An antibody Fv against a Rhizobium HdeA/HdeB family chaperone

A tryptophan in a loop marks one edge of this binding site, beside a largely helical surface where acidic side chains mingle with small and hydrophobic ones. The target was an HdeA/HdeB family chaperone from an unclassified Rhizobium, possibly one domain of it, and the binder was an antibody Fv. All structures and binding outcomes here are predictions, untested by experiment.

Target sequence: MRKAIATLGFGILMAVSTQSHAEVLDMSTLKCSDTANWSEDEAGLVMFWMHGYYGGKAEDTRVDFDAITAVAGKLSEACAANPEVGLMTALKSVVGE

Starting design: VH: DVQLQESGPSLVKPSQTLSLTCSVTGDNPWDFLKSWIRKFPGNRLEYMGYVLFGDMTFYNPSLKSRISITRDTSKNQYYLDLNSVTTEDTATYYCANSAMEYWGQGTLVTVSA VL: DIVLTQSPATLSVTPGNSVSLSCRASQSVDKYLHWYQQKSHESPRLLIKYASELESGIPSRFRGRGRGTRFRLSINSVETEDFGMYFCQQRLSLPSTFGGGTKLEIK

Modelled complex:
């Protein structure tokens, strides 16, 4: 669970307070600039999710880490050029390439 | 711009473990894959492997179980260990970022008795 | 492993003339073929990505083309700074592999 990892910044406080409910993140609410302080593992989790999201439409059961890395590179370029654009908007434009 | 720098010993004896460090600056969270490549005398390049998010790795089968690639994200450092080296492992060793658009300067490692 | 065969092994050229370097793959790598330059005592420098995309900061005299198993790197009007080794790399199939290189030298 991503919020349980928040203890990396604050010690004990975060791990205890978050156990009662599954947290929902609507990816459409994020801007490129919101990702600036993410860890590599957080960025990787998003790219892994994206791969499943688009692969599911095609019923593709394979995970291609080279493809994940390539899309991440293109996303990085798109977000650097337009920090205020929505993250999902940037993802859709990169995947549609 | 991304900068990478390899460091470690330049001379290693046969049967020892070669250990190198790649120190990285200027990358971003999306640059989460780092590779190791080596160039043998005679200009042959060999892709050795990578580490990426979640500590997932790929190792070239040519290196069998001798290779280990690890990372410390708090230091933004990436490590290569190659065990049981022979003179055939004499090469210049490079690390590179995800897109391989940025490479370190390379470090020559000689394996000699 | 996918074998990349580069030809010629050595290419001698007078500055100002144009050259073309070949890279042939043992099986299709689609467009996932990249070109690098390596000068003496330097690290490899990415020139062309995905067969034909010029890397930022690379002079436009460099041009890549090809798809599948046959690829070429062209250098129009070779400059003295262009002499050195040129390598192709495929990144479609693991392990990634490199060609044996073409040495571009002054005639």

Binder residues carry H: for the heavy chain or L: for the light chain, and target residues have no prefix. Numbering is sequential along each chain.

At the start, CDR-H1 laid H:Trp30 against Trp38, Met47 and Leu75, and H:Phe32 against Ala43, Gly44, Thr69 and Ala72. In CDR-H2, H:Phe53 and H:Met56 met Phe65. H:Lys34 formed a salt bridge with Glu40, and the framework residue H:Arg71 paired with both Glu40 and Asp41. Each variant was built on the running best and compared with it.

H:Trp30Phe/H:Phe53Arg/H:Ser98Thr was predicted to bind worse. It could not be placed reliably on the target, so its contacts are unknown. It shrank the ring beside Trp38, put a charge where H:Phe53 had met Gly44, Phe65 and Ile68, and added a methyl group in CDR-H3 near Thr69. Charge on a hydrophobic patch is a plausible cost, though no substitution was isolated.

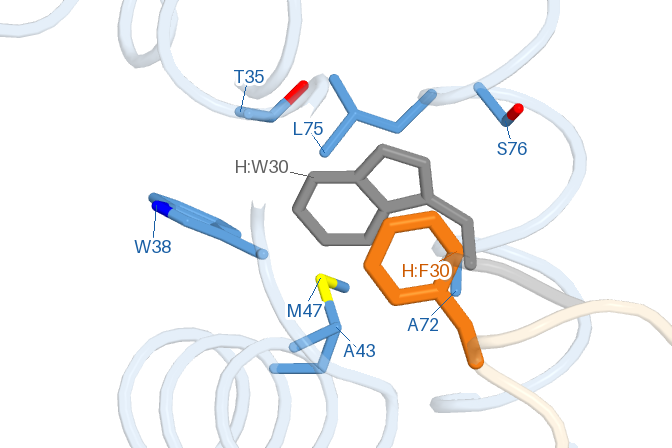
H:Trp30Phe near Trp38, Met47 and Leu75, with the old side chain gray, the new one orange and target residues blue. Each close-up shows one of several predicted models, with close polar atoms joined by dashes; a bond that most other predictions lack is treated as absent in the text.

H:Trp30Ser/H:Asp31His was expected to bind about as well as the start, which remained the running best. Serine kept only Ala72 from the tryptophan's broad footprint, while histidine grazed Glu40 and Thr69. The H:Lys34 salt bridge disappeared, and H:Ala99 reached Asp66. Either the large ring mattered less than its contacts suggested, or other changes compensated.

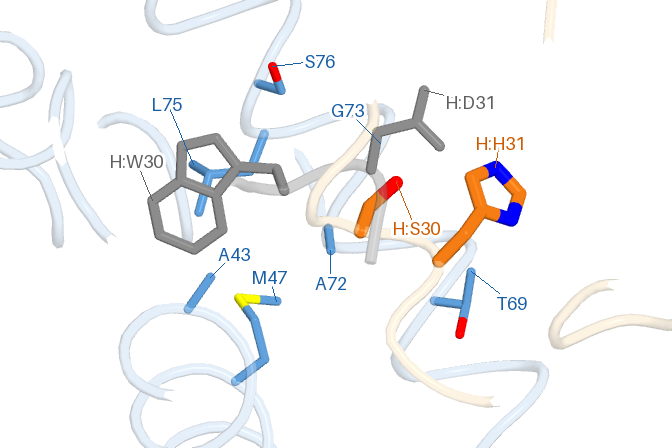
H:Trp30Ser/H:Asp31His with Ala43, Met47, Thr69 and Ala72.

The calculation favored H:Pro29His/L:Tyr32Trp, which became the running best. Proline had rested on Trp38 alone, whereas histidine also reached Ala36 and Ala43 and hydrogen bonded to the Thr35 backbone. In CDR-L1, tryptophan brushed Asp66 and Ala67, where tyrosine had made no lasting contact. Either extension of the interface could have helped.

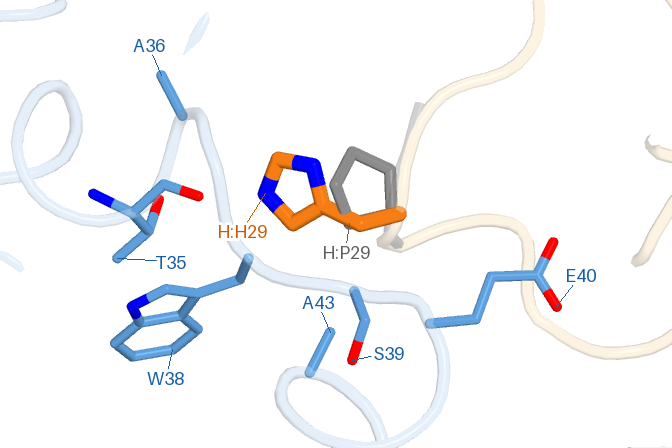
H:Pro29His with Thr35, Ala36, Trp38 and Ala43.

H:Phe32Ile/L:Lys49Ser/L:Leu94Trp was expected to be a much weaker binder, and no dependable pose emerged. The two light chain positions had made little or no contact. H:Phe32, however, had spanned Glu40, Ala43, Gly44, Met47, Ile68, Thr69 and Ala72. Glycine and alanine leave room for a flat ring to lie against a helix, and branched isoleucine may have filled that space poorly.

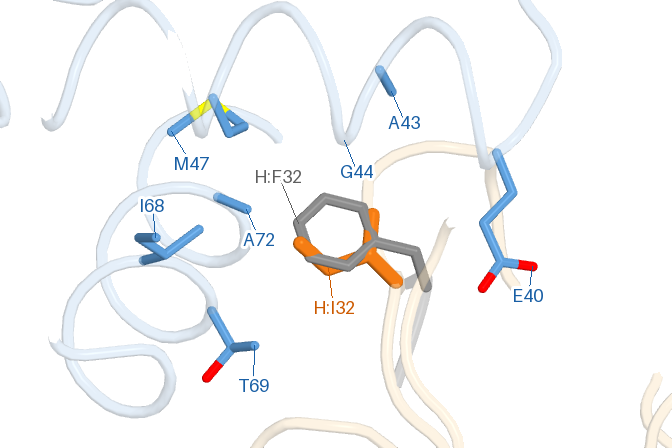
H:Phe32Ile with Ala43, Gly44, Met47 and Ala72.

H:Leu33Tyr/H:Tyr50Arg/L:Leu92Thr was strongly disfavored by the calculation. Its position on the target was uncertain. H:Leu33 had leaned on Thr69, H:Tyr50 had skimmed Phe65, and L:Leu92 had no persistent partner. Extra bulk at the first site or charge at the second might have disturbed the fit, but these sparse contacts do not settle it.

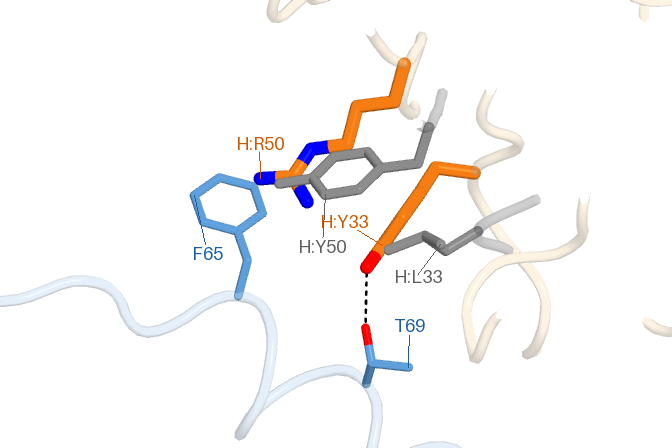
H:Leu33Tyr/H:Tyr50Arg with Phe65 and Thr69.

For H:Phe32Arg/L:Leu92Tyr, the prediction was much worse binding. Again there was no trustworthy pose. Although Glu40 offered arginine a possible partner, most of the surface under H:Phe32 was nonpolar and probably ill suited to a charge. The CDR-L3 substitution lay outside the steady contacts, making it the less likely cause.

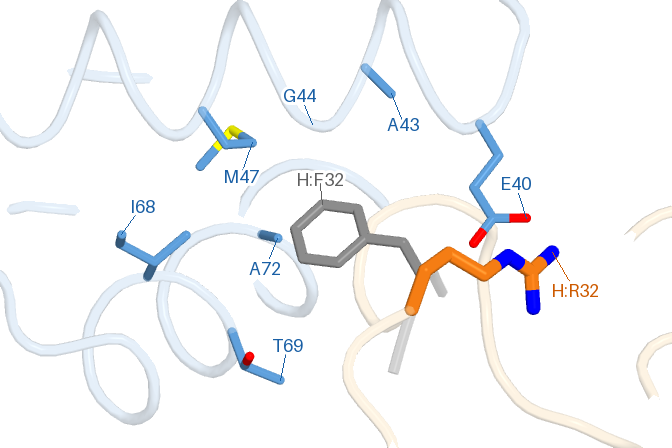
H:Phe32Arg with Glu40, Met47, Ile68 and Ala72.

H:Phe32Glu/L:Leu94Tyr was also predicted to bind far worse. The complex could not be modelled with confidence. Glutamate removed the ring and would have brought negative charge close to Glu40, while L:Leu94 had only grazed Asp66. Hydrophobic, positive and negative replacements of H:Phe32 had now all fared badly, pointing to the ring itself, although each came with other substitutions.

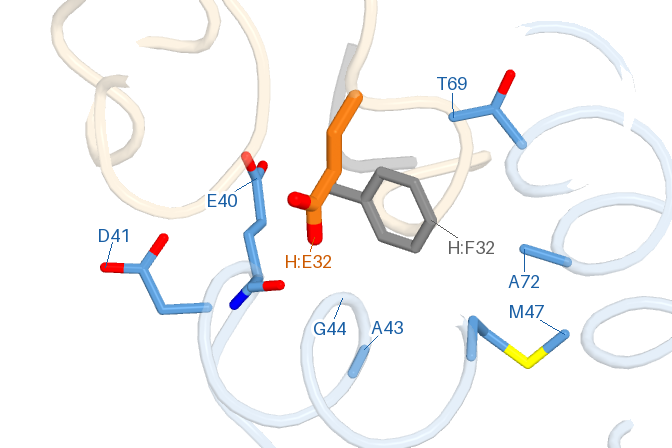
H:Phe32Glu with Glu40, Asp41, Ala43 and Met47.

The calculation strongly disfavored H:Phe53Gln/L:Glu53Asp. This variant, too, lacked a reliable pose. In the running best, H:Phe53 lay against Asp41, Gly44, Phe48 and Phe65, whereas L:Glu53 only skirted Lys74. Trading an aromatic ring for a polar amide beside two target phenylalanines seems the likelier problem, consistent with the earlier arginine variant.

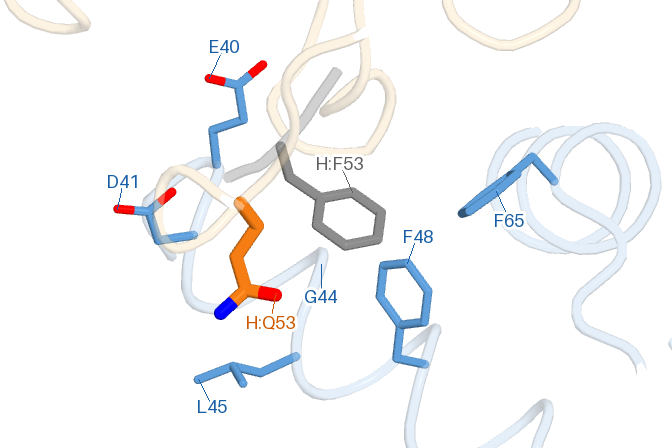
H:Phe53Gln with Asp41, Gly44, Phe48 and Phe65.

H:Tyr50Trp/L:Tyr50Lys was expected to be a weaker binder. The heavy chain tryptophan made fuller contact with Phe65 than tyrosine had. In CDR-L2, however, lysine gave up the tyrosine's contact with Ala70 and sat near Lys74. Repulsion between the two positive charges may have outweighed any improved packing.

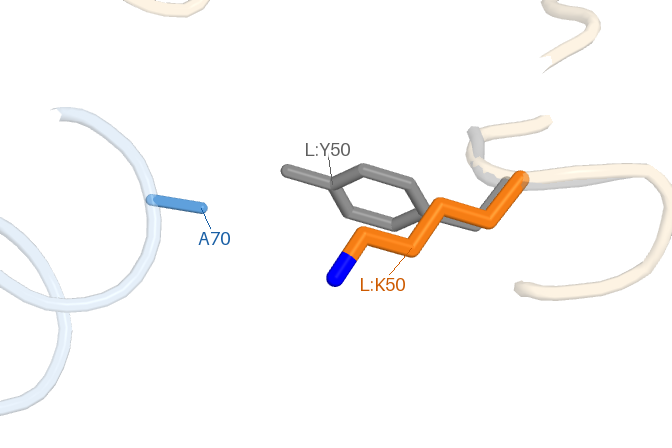
L:Tyr50Lys with Ala70, the old binder superposed on the new pose.

H:Asp27Lys/H:Trp30His/H:Met56Val was disfavored by the calculation. Lysine removed an acid near Glu40 but found no partner, histidine met only Ala72 and Gly73, and valine lost methionine's contact with Phe65. The binder shifted, gaining contacts with Leu45 and Asp64 but losing hydrogen bonds to Thr35 and Ser76. Since the serine variant had tolerated losing H:Trp30, the missing ring alone is an incomplete explanation.

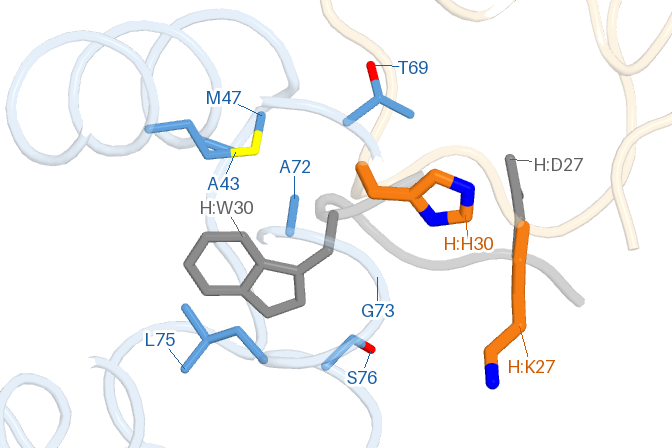
H:Trp30His/H:Asp27Lys with Met47, Ala72, Gly73 and Ser76.

H:Asp31Glu/L:Tyr50Asn left predicted binding essentially unchanged and was not kept. The longer acid still only brushed Glu40, and asparagine lost the contact with Ala70. That contact thus looked dispensable, supporting the idea that the earlier lysine had been costly through its charge.

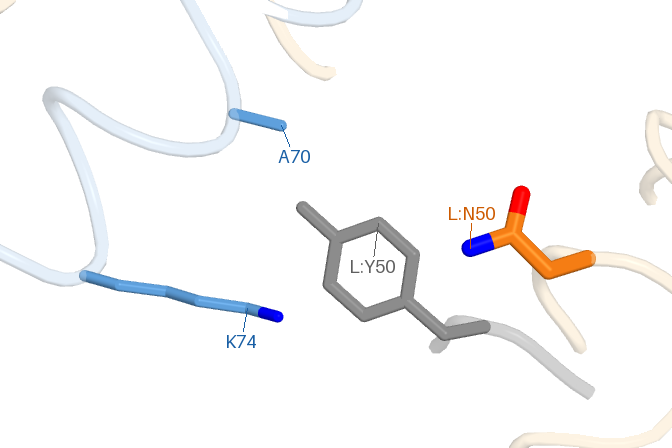
L:Tyr50Asn with Ala70 and Lys74.

H:Phe32Tyr/H:Leu33Met/L:Tyr50Leu was predicted to bind worse. Tyrosine hydrogen bonded to Thr69 and the Phe65 backbone and touched Phe48 and Ile68, but left Ala43, Gly44, Met47 and Ala72. Methionine met Phe65 in place of Thr69, and leucine met Asp66 in place of Ala70. The added hydroxyl may have drawn the ring out of its nonpolar seat, at a cost the new bonds did not repay.

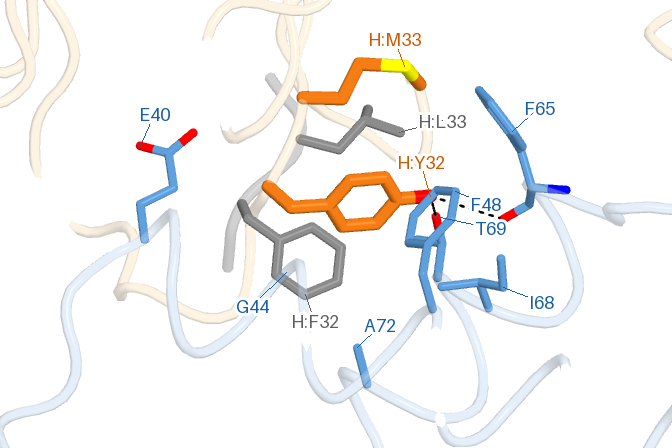
H:Phe32Tyr/H:Leu33Met with Phe48, Phe65, Ile68 and Thr69.

H:His29Pro/H:Lys34Arg/H:Gly54Leu was expected to be a stronger binder and became the running best. The restored proline gave up histidine's contacts around Trp38, and arginine had no steady partner in this model. Leucine kept glycine's backbone hydrogen bond to Asp41 and added side chain packing there. Across the interface, L:Asp30 formed a salt bridge with Arg62, and the retained L:Trp32 settled against that arginine. These gains may explain the result, and the histidine was evidently not essential.

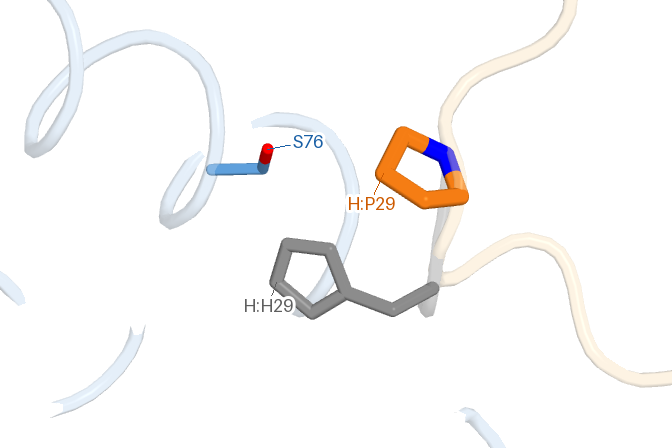
H:His29Pro with Ser76, the old binder superposed on the new pose.

H:Asp31Pro/L:Arg91Lys was favored by the calculation and carried forward. Proline only skimmed Glu40 and Thr69, where aspartate had rested on Thr69, and the CDR-L3 lysine preserved arginine's salt bridge with Asp66. Nearby, H:Phe32 gained a backbone hydrogen bond to Glu40 and contact with Ile68, while H:Phe53 gained Phe65. Proline may have steadied CDR-H1 while removing an acid near Glu40, though the lysine could also have contributed.

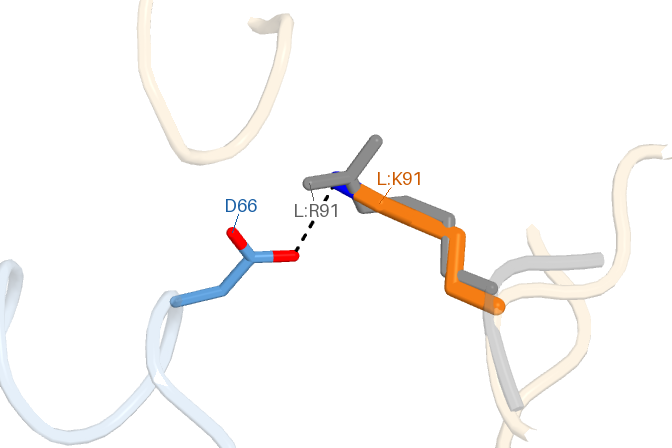
L:Arg91Lys with Asp66.

The calculation disfavored H:Phe32Tyr/H:Leu33Ile/H:Phe53Ile. Tyrosine retained only Thr69 from the phenylalanine's footprint and lost the backbone bond to Glu40. H:Ile33 met Phe65 and Asp66, while H:Ile53 spread from Glu40 to Phe48 but left Phe65. As in the other tyrosine variant, the ring no longer lay on Ala43, Gly44 and Ala72, and new contacts elsewhere apparently did not compensate.

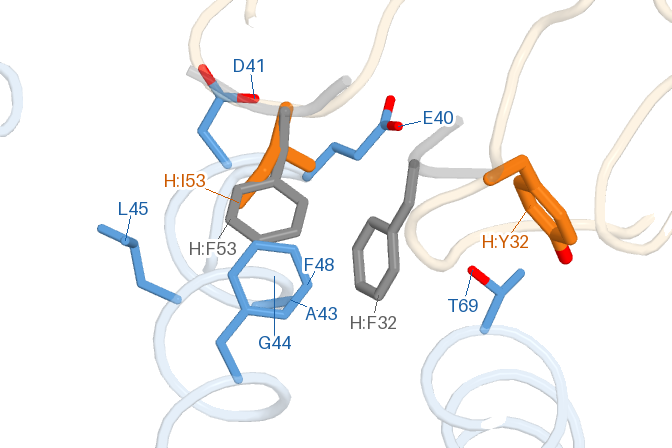
H:Phe53Ile/H:Phe32Tyr with Gly44, Leu45, Phe48 and Thr69.

H:Arg34Asn/H:Leu52Met was predicted to bind worse. In the running best, H:Arg34 now formed a salt bridge with Glu40, which the short, neutral asparagine could not replace. Methionine touched Phe65 just as leucine had, so the lost charge pair is the more apparent explanation.

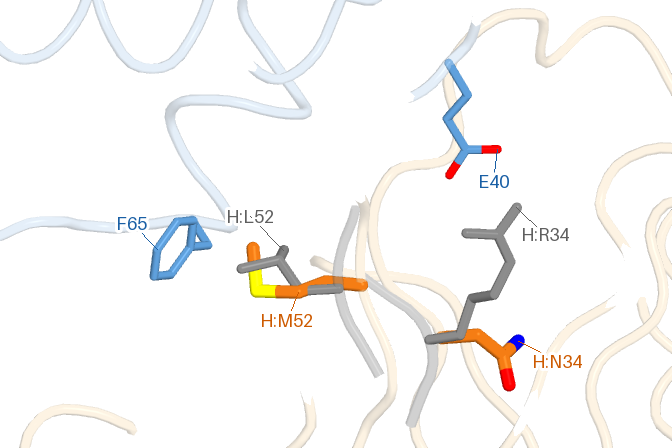
H:Leu52Met/H:Arg34Asn with Glu40 and Phe65.

The overall best design carried H:Asp31Pro/H:Lys34Arg/H:Gly54Leu/L:Tyr32Trp/L:Arg91Lys, with position H:29 back at its original proline. It was predicted to bind far better than the start, with moderate confidence in the modelled interface.

Final design: VH: DVQLQESGPSLVKPSQTLSLTCSVTGDNPWPFLRSWIRKFPGNRLEYMGYVLFLDMTFYNPSLKSRISITRDTSKNQYYLDLNSVTTEDTATYYCANSAMEYWGQGTLVTVSA VL: DIVLTQSPATLSVTPGNSVSLSCRASQSVDKWLHWYQQKSHESPRLLIKYASELESGIPSRFRGRGRGTRFRLSINSVETEDFGMYFCQQKLSLPSTFGGGTKLEIK

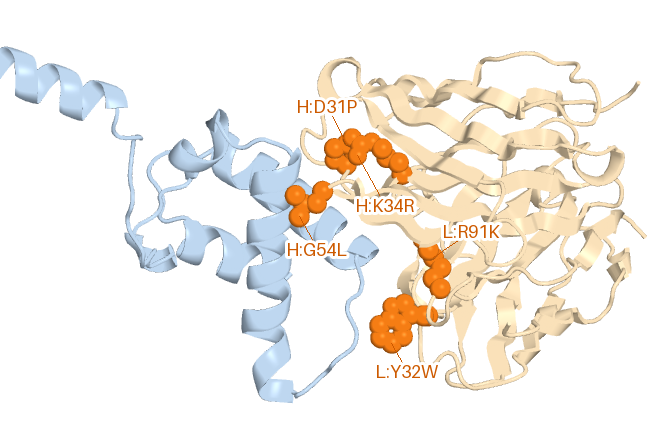
The whole final complex, with the target pale blue, the binder pale orange and side chains that differ from the start as orange spheres.

On this target, the predictions favored phenylalanine at H:32, lying across Ala43, Gly44, Met47 and Ala72, and a second phenylalanine at H:53 beside Gly44 and Phe65. Leucines at H:52 and H:54 extended that packing to Phe65 and Leu45, and proline was compatible with the loop at H:31. H:Trp30 covered the Trp38 edge but appeared more negotiable.

Around this core, the favored design matched the target's charges: H:Arg34 and H:Arg71 faced Glu40, H:Arg71 also met Asp41, L:Lys91 paired with Asp66, and L:Asp30 with Arg62. L:Trp32 and L:Tyr50 added packing and hydrogen bonds at Asp64. The calculations argued against replacing H:Phe32, even with tyrosine, against polar or charged side chains at H:53, against losing the positive charge at H:34, and against placing lysine near Lys74. Because substitutions always came in groups, each preference remains an inference.